Student: The DUF2087 domain-containing protein from Unaquatrovirus poses a mixed problem. The site is a greasy, aromatic-rich patch on its helices, edged with acidic residues, so a binder must bury oil and answer negative charge side by side. Here are the target and the nanobody we start from.
Target: MYQNKIYRVTFLIKQLLEFRVIKKSDWEVFDMSPEMDNKTIMRDIAEIKRLMKDIYGYELVYNRNENHYELR
Starting nanobody: QVQLVETGGGLVQAGGSLRLSCATSGFISNVLREGWYRQAPGKERELVASIILGRFINYADSVKGRFTISRDNAKNTISLEMNSLKPDDTAVYYCNILTRGRGRENNWGQGTQVTVSS

Modelled complex:
């Protein structure tokens, strides 16, 4: 079964706006993992980063100490 | 905490059918993903079938066309109908519900053994 990218990215954006952080393990909702799906996860993150800046003016920044991305 | 109880496992001959059921404790809100996973001895746990965000059904390639996942909201159960069973389907089958609580919460059942003889 194929997962719709629009639904996947929209859900992840909703999570990010609510919790102000997102991490690669959040893709687990879609039965994805960094070990198996890193290219797709990173592509989604790049798109989310662009949308956060273009639509909301937010910067999505990687926090190395917490190992997550956060809105600033 | 969500409690999950699997039933319906057992021994069946190849070509046979089984229906697994997963009863959930009470009404559960904020379900992100729910489904069935399996683990054969010496192997990693793998996806069998899942329902994502209550809308998208995801099947492992090895079970497509043979297995059907469904949810009964009135009974708070998740079912896996397994047809045309093969010896390679032999595994412990686990029900899993991923919810959003204070973080992400994975809830696993104890598992039910499915054994398919040739």

Tutor: Number each chain straight along the sequence shown, not by an antibody scheme. Every structure and every verdict on binding here is computed; nothing has been measured. In the starting pose, the binder's L32, I52, L53 and L98 cover the target's F11, V29 and F30, while its R33, Y37 and S50 address the acidic end around E28 and D31.

Student: Take a first mutant: L to I at position 32, F to Y at 56 and R to I at 100. L32 packs against the target's F11 and V29, F56 against Y7, and R100 pairs with E18 and lies along F19, though near the like-charged K14. Is it predicted to be stickier?

Tutor: No, far less sticky by prediction, so the starting design remains the parent. The model finds no pose it trusts, so there are no new contacts to read. Losing R100's charge opposite E18 may contribute, but three substitutions came together and none can be singled out.

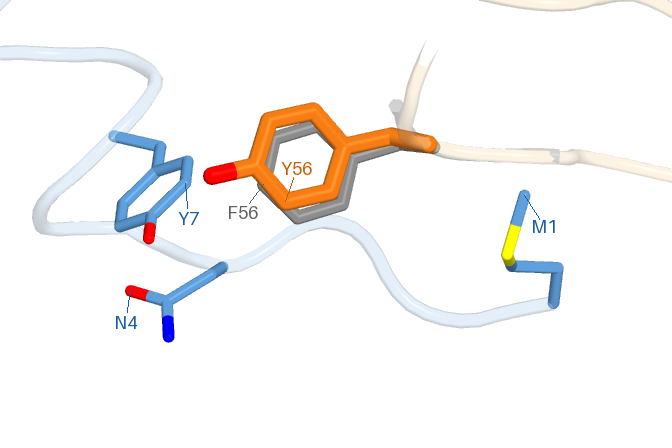
F to Y at binder position 56, laid onto the parent's pose near target residues M1, N4 and Y7, with the old side chain gray, the new one orange and the target blue. Only one of the repeated predictions is pictured each time, with dashes for its possible hydrogen bonds; the text follows the consensus of the predictions, so the two can differ.

Student: Next, I to P at position 57 with N to T at 58. I57 only grazes the target's M1, and N58 packs against it. Would this mutant be predicted to bind any differently from the parent?

Tutor: Yes, much more weakly, and the parent stands. Again the predicted pose is unreliable. Proline's stiffness could disturb the CDR2 loop, though the pair can't be separated.

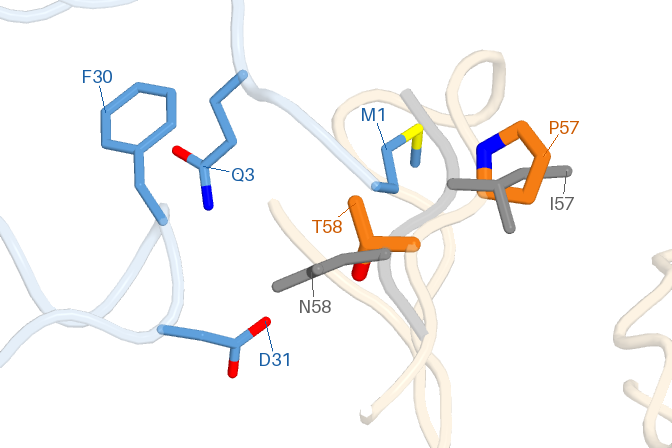
I to P at position 57 and N to T at 58, laid onto the parent's pose near target residues M1, Q3, F30 and D31.

Student: What about I to V at position 52 and N to L at 58? I52 packs on the target's F30, N58 on M1. Is binding predicted to weaken or strengthen?

Tutor: It weakens, by a large margin in the prediction, and the parent is kept. No dependable pose emerges. Valine is smaller than isoleucine and may fill less space against F30, but the change at 58 could matter as much.

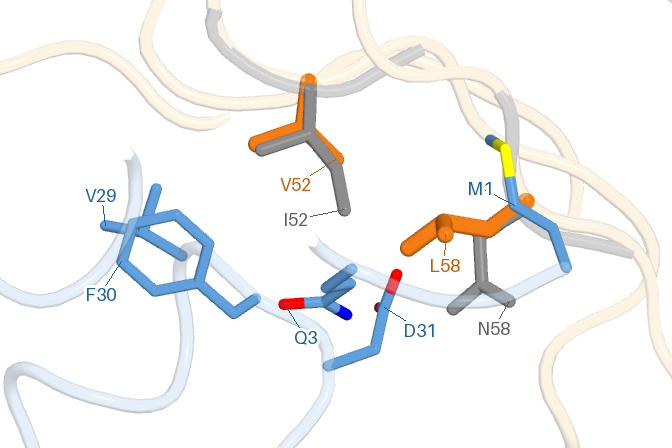
I to V at position 52 and N to L at 58, laid onto the parent's pose near target residues M1, Q3, V29, F30 and D31.

Student: Now R to P at position 33 and S to Y at 50. R33 hydrogen-bonds to the backbone of the target's E28 and forms a salt bridge with D31; S50 also hydrogen-bonds to D31. Would you expect a looser hold?

Tutor: Yes, the predicted hold loosens, and the parent is unchanged. The new residues' contacts can't be read with confidence. Proline has no charge to offer D31, a likely part of the loss, with the bulkier Y50 a second suspect.

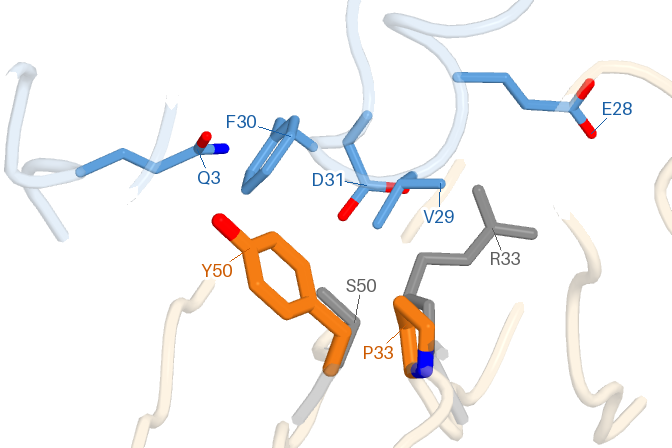
R to P at position 33 and S to Y at 50, laid onto the parent's pose near target residues Q3, E28, V29, F30 and D31.

Student: Then three at once: R to Y at position 33, I to Y at 52 and R to I at 104. R33 and I52 make the contacts we've covered, and R104 packs on the target's D26 and forms a salt bridge with it. Is this mutant predicted to be stickier?

Tutor: No, it is far less sticky in the prediction, and the parent stays. The model doesn't settle on a pose. Two positive charges facing acids are gone, which plausibly hurts, but the blame can't be divided.

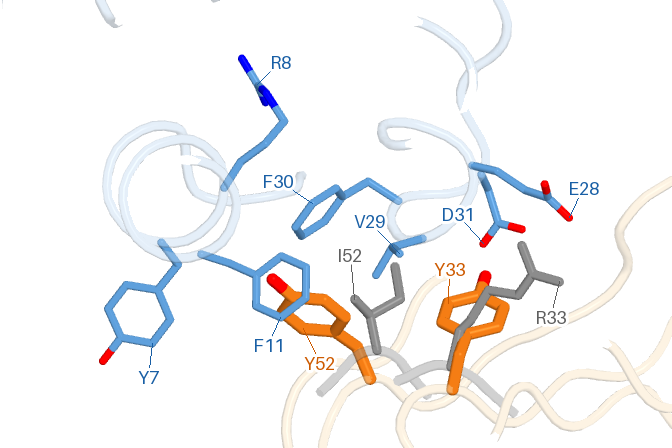
R to Y at position 33 and I to Y at 52, laid onto the parent's pose near target residues Y7, R8, F11, E28, V29, F30 and D31.

Student: Consider L to Y at position 53 with R to Y at 104. L53 packs on the target's F11, V29 and F30; R104 holds D26. Does the prediction have this mutant binding differently from the parent?

Tutor: Yes, more weakly, so the parent carries on. The pose is too uncertain to show what either tyrosine does. We'd need one of them alone to learn more.

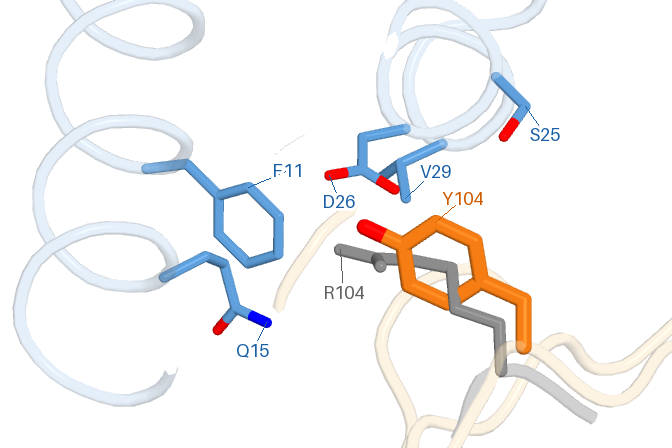
R to Y at position 104, near target residues F11, Q15, S25, D26 and V29.

Student: So try R to Y at position 104 alone, giving up that salt bridge with D26. Is binding predicted to weaken or strengthen?

Tutor: It strengthens, and this mutant becomes the parent. Y104 packs on both D26 and V29, and the binder's R55 gains a hydrogen bond to the target's Y7. An aromatic ring probably suits a spot where acid meets grease. It also implies that L53Y was the costly half of the previous pair.

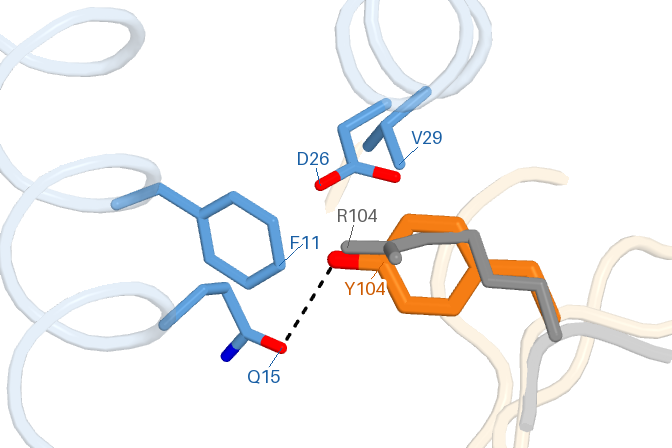
R to Y at position 104, near target residues F11, Q15, D26 and V29.

Student: On this new parent, G to I at position 101. G101 has no lasting contact with the target. Should we expect a looser hold?

Tutor: No, the predicted hold is about the same, and the parent is retained. I101 just brushes the target's F19, perhaps too little contact to matter.

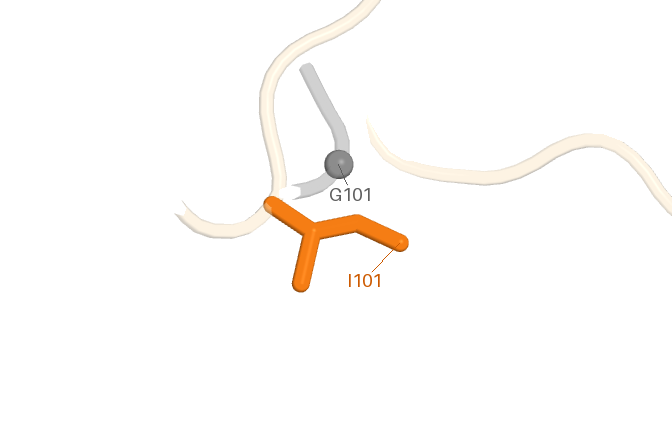
G to I at position 101, with no target residue close enough to be drawn.

Student: Next, L to I at position 32 and R to L at 33. L32 sits on the target's F11 and V29, and R33 holds E28's backbone and D31. Is the mutant predicted to be stickier?

Tutor: No, much less sticky by prediction; the parent remains. There is no trustworthy pose. Leucine can't replace arginine's charge opposite D31, a probable factor, though L32I may share the blame.

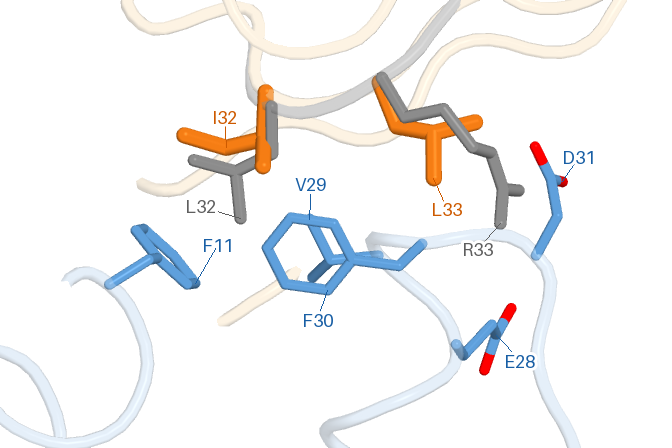
L to I at position 32 and R to L at 33, laid onto the parent's pose near target residues F11, E28, V29, F30 and D31.

Student: Now F to L at position 56 and I to L at 57. In this parent F56 only skims the target's N4, and I57 touches nothing steadily. Would predicted binding differ?

Tutor: Yes, it's stronger, and this mutant is the new parent. L56 packs on N4 and Y7, L57 still makes no steady contact, and the binder's Y37 now also packs on D31. The smaller, flexible leucine at 56 may fit better, but the two substitutions weren't tested apart.

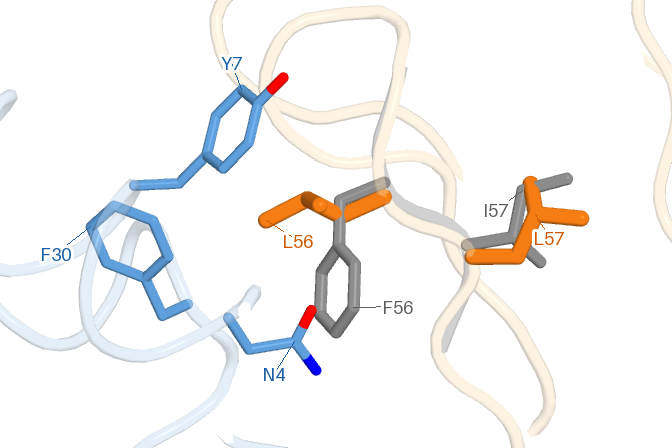
F to L at position 56 and I to L at 57, near target residues N4, Y7 and F30.

Student: A single substitution next: L to M at position 53, where L53 packs on the target's F11 and F30. Does it weaken or strengthen predicted binding?

Tutor: It weakens, and the parent holds. M53 still packs on F11 and F30. R33 gains packing on D31 and Y104 a hydrogen bond to D26, but I52 loses V29 and N58 its hydrogen bond to D31. Those losses may outweigh the gains.

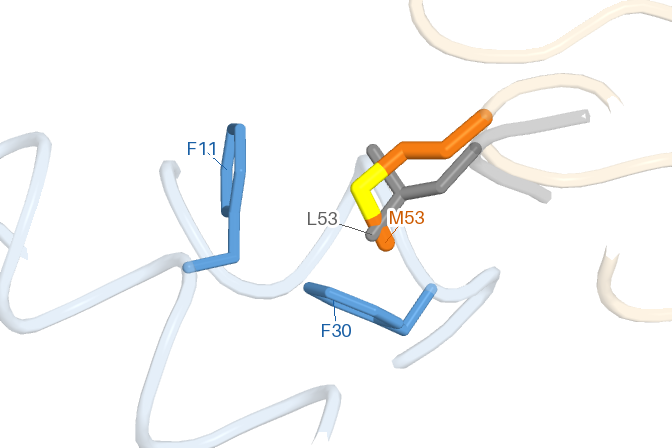
L to M at position 53, near target residues F11 and F30.

Student: Then L to F at position 32 with L to D at 53, both leucines being on the greasy patch: L32 on F11 and V29, L53 on F11 and F30. Is the hold expected to loosen?

Tutor: Yes, greatly, in the prediction, and the parent stays. The model offers no reliable pose. A charged aspartate among F11 and F30 is a poor match, though the larger F32 may also contribute.

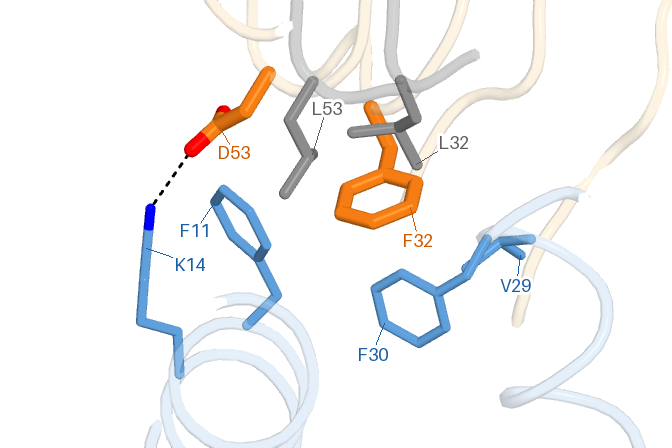
L to F at position 32 and L to D at 53, near target residues F11, K14, V29 and F30.

Student: What of R to V at position 55, G to E at 103 and E to Y at 105? R55 packs on the target's Y7; the other two have no steady contact. Is this predicted to be stickier?

Tutor: Yes, stickier, and it becomes the parent. V55 keeps its packing on Y7, while E103 and Y105 touch nothing steadily. The contacts don't explain the gain, and it can't be assigned to any one substitution.

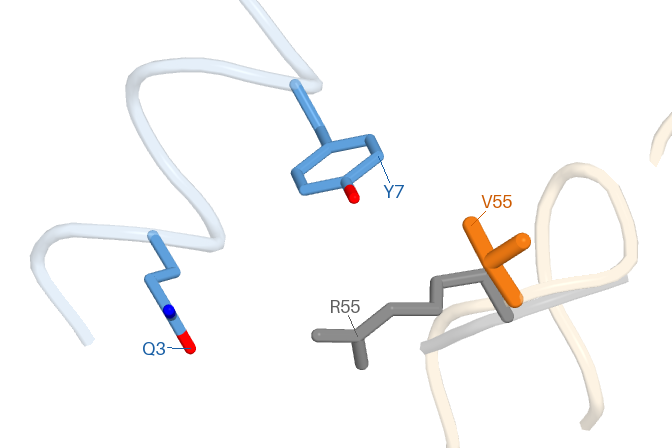
R to V at position 55, near target residues Q3 and Y7.

Student: Now L to V at position 32 and L to E at 53, again replacing the leucines on F11, V29 and F30. Would the prediction show any difference from the parent?

Tutor: Yes, weaker binding, so the parent is kept. V32 retains only F11. E53 packs on F11 and forms a salt bridge with K14, but loses F30. R33 gains contacts with V29, and N58 trades its hydrogen bond to D31 for one to F30's backbone. The new salt bridge seemingly doesn't repay the lost greasy contact.

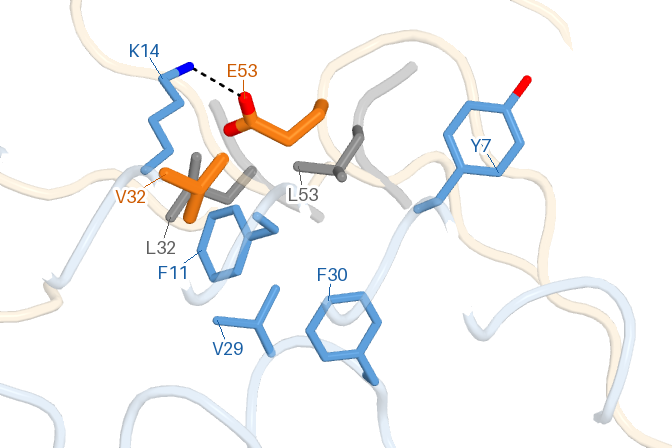
L to V at position 32 and L to E at 53, near target residues Y7, F11, K14, V29 and F30.

Student: Next, R to L at position 33, L to F at 56 and N to T at 106. R33 still holds E28's backbone and D31, L56 packs on Y7, and N106 has no steady contact. Weaker or stronger?

Tutor: Weaker by far, the model predicts, and the parent stands. No pose is dependable. Loss of the charge facing D31 is again a reasonable suspect, but not an isolated one.

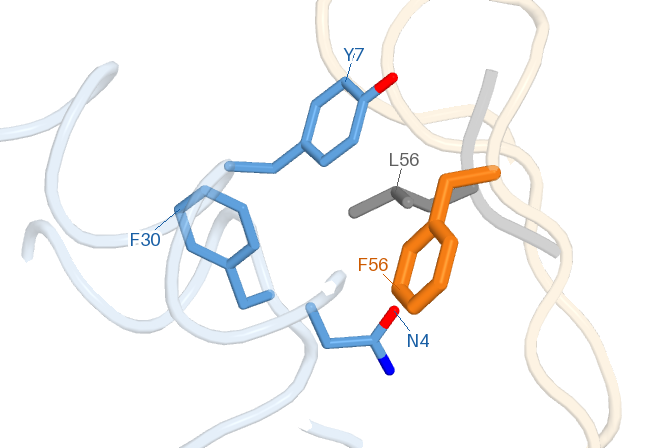
L to F at position 56, laid onto the parent's pose near target residues N4, Y7 and F30.

Student: And L to I at position 98 with G to P at 101? L98 packs on the target's V29, and G101 grazes F19. Would you expect this to loosen the hold?

Tutor: Yes, severely, by prediction; the parent is unchanged. I98 packs on E28 and V29 and R33 gains V29, but P101 touches nothing steadily, Y37 loses its hydrogen bond to D31, and Y104 loses its packing on D26 and V29. The damage appears mostly at neighboring residues, and either substitution could cause it.

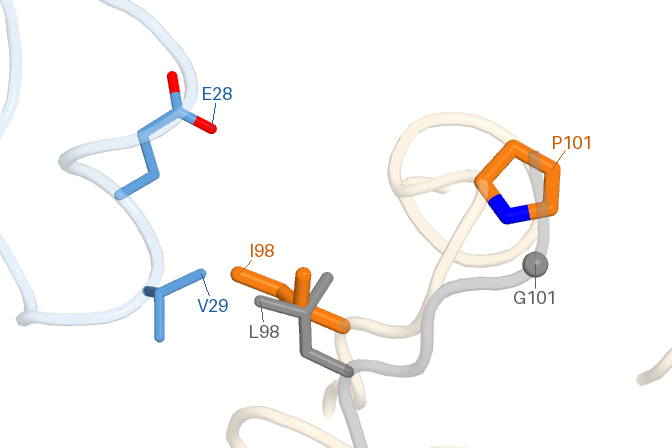
L to I at position 98 and G to P at 101, near target residues E28 and V29.

Student: Try T to S at position 99 with G to I at 101. T99 makes no steady contact, and G101 only grazes F19. Is the mutant predicted to be stickier?

Tutor: Yes, stickier, and it takes over as parent. S99 still touches nothing steadily and I101 only grazes F19, but Y104 gains hydrogen bonds to the target's Q15 and D26. Those may account for the gain. G101I alone made no difference in an earlier parent, so its share is unclear.

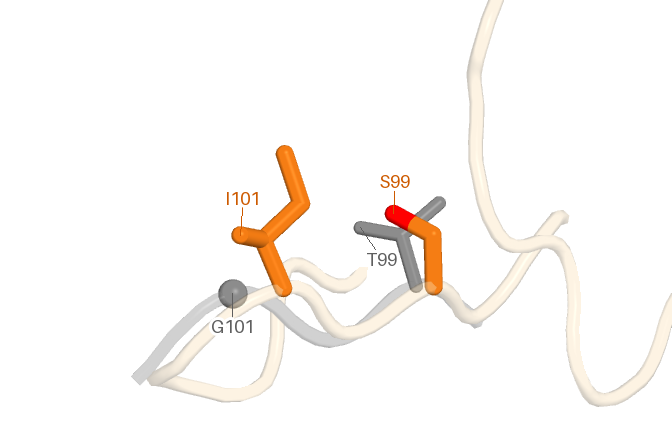
T to S at position 99 and G to I at 101, with no target residue close enough to be drawn.

Student: One more: I to L at position 52 and L to V at 53. I52 packs on the target's V29 and F30, L53 on F11 and F30. Does predicted binding change?

Tutor: Yes, it becomes far weaker, and the parent survives. The pose can't be trusted. Both new residues are greasy, so polarity isn't the issue; shape or size may be.

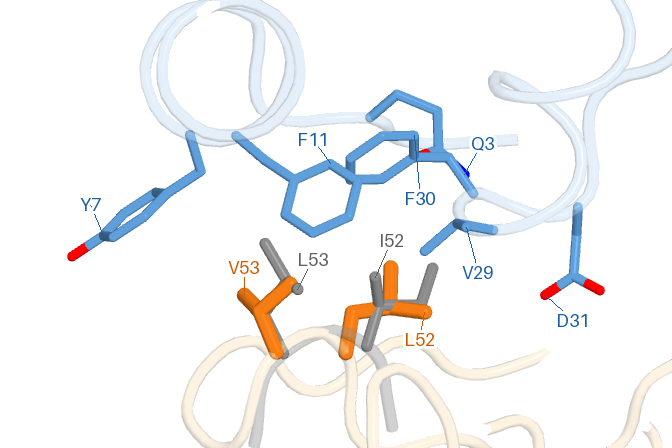
I to L at position 52 and L to V at 53, near target residues Q3, Y7, F11, V29, F30 and D31.

Student: Which design finishes best, then?

Tutor: The parent carrying R104Y, F56L, I57L, R55V, G103E, E105Y, T99S and G101I. It is predicted to bind far more strongly than the starting nanobody.
Best design: QVQLVETGGGLVQAGGSLRLSCATSGFISNVLREGWYRQAPGKERELVASIILGVLLNYADSVKGRFTISRDNAKNTISLEMNSLKPDDTAVYYCNILSRIREYYNNWGQGTQVTVSS

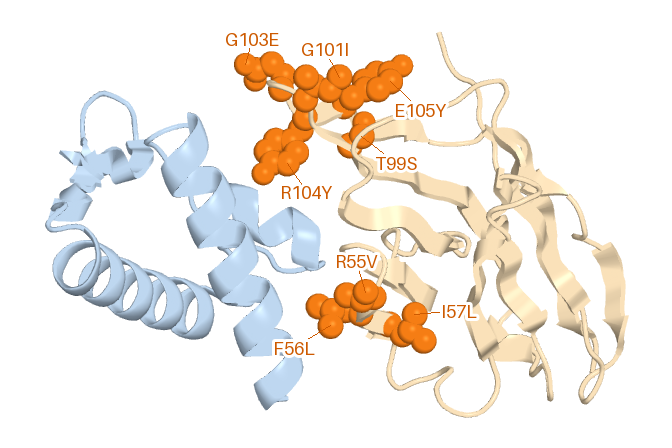
The whole complex, target pale blue and binder pale orange, with the side chains that differ from the start as orange spheres.

Student: So what does this target want from a binder?

Tutor: The predictions favor a greasy core with polar edges. Binder residues L32, I52, L53 and L98 cover F11, V29 and F30, and every replacement tried there scored worse in the predictions, even greasy ones. The evidence is firmest at 53, where methionine alone weakens predicted binding and tyrosine is implicated by comparison; at 32, 52 and 98 the substitutions always had company. Beside that core, keep R33 for E28's backbone and D31, with Y37, S50 and N58 also hydrogen-bonding to D31. Proline, tyrosine and leucine at 33 all came with predicted losses, though never alone.

At position 104, the predictions favor tyrosine over arginine: an aromatic that can also hydrogen-bond suits D26, Q15 and V29. At 56, leucine against N4 and Y7 looks better than phenylalanine, with the doubt that other residues changed too. Avoid putting acids in the greasy core, stripping the positive charge that faces D31, or assuming that one greasy side chain can stand in for another.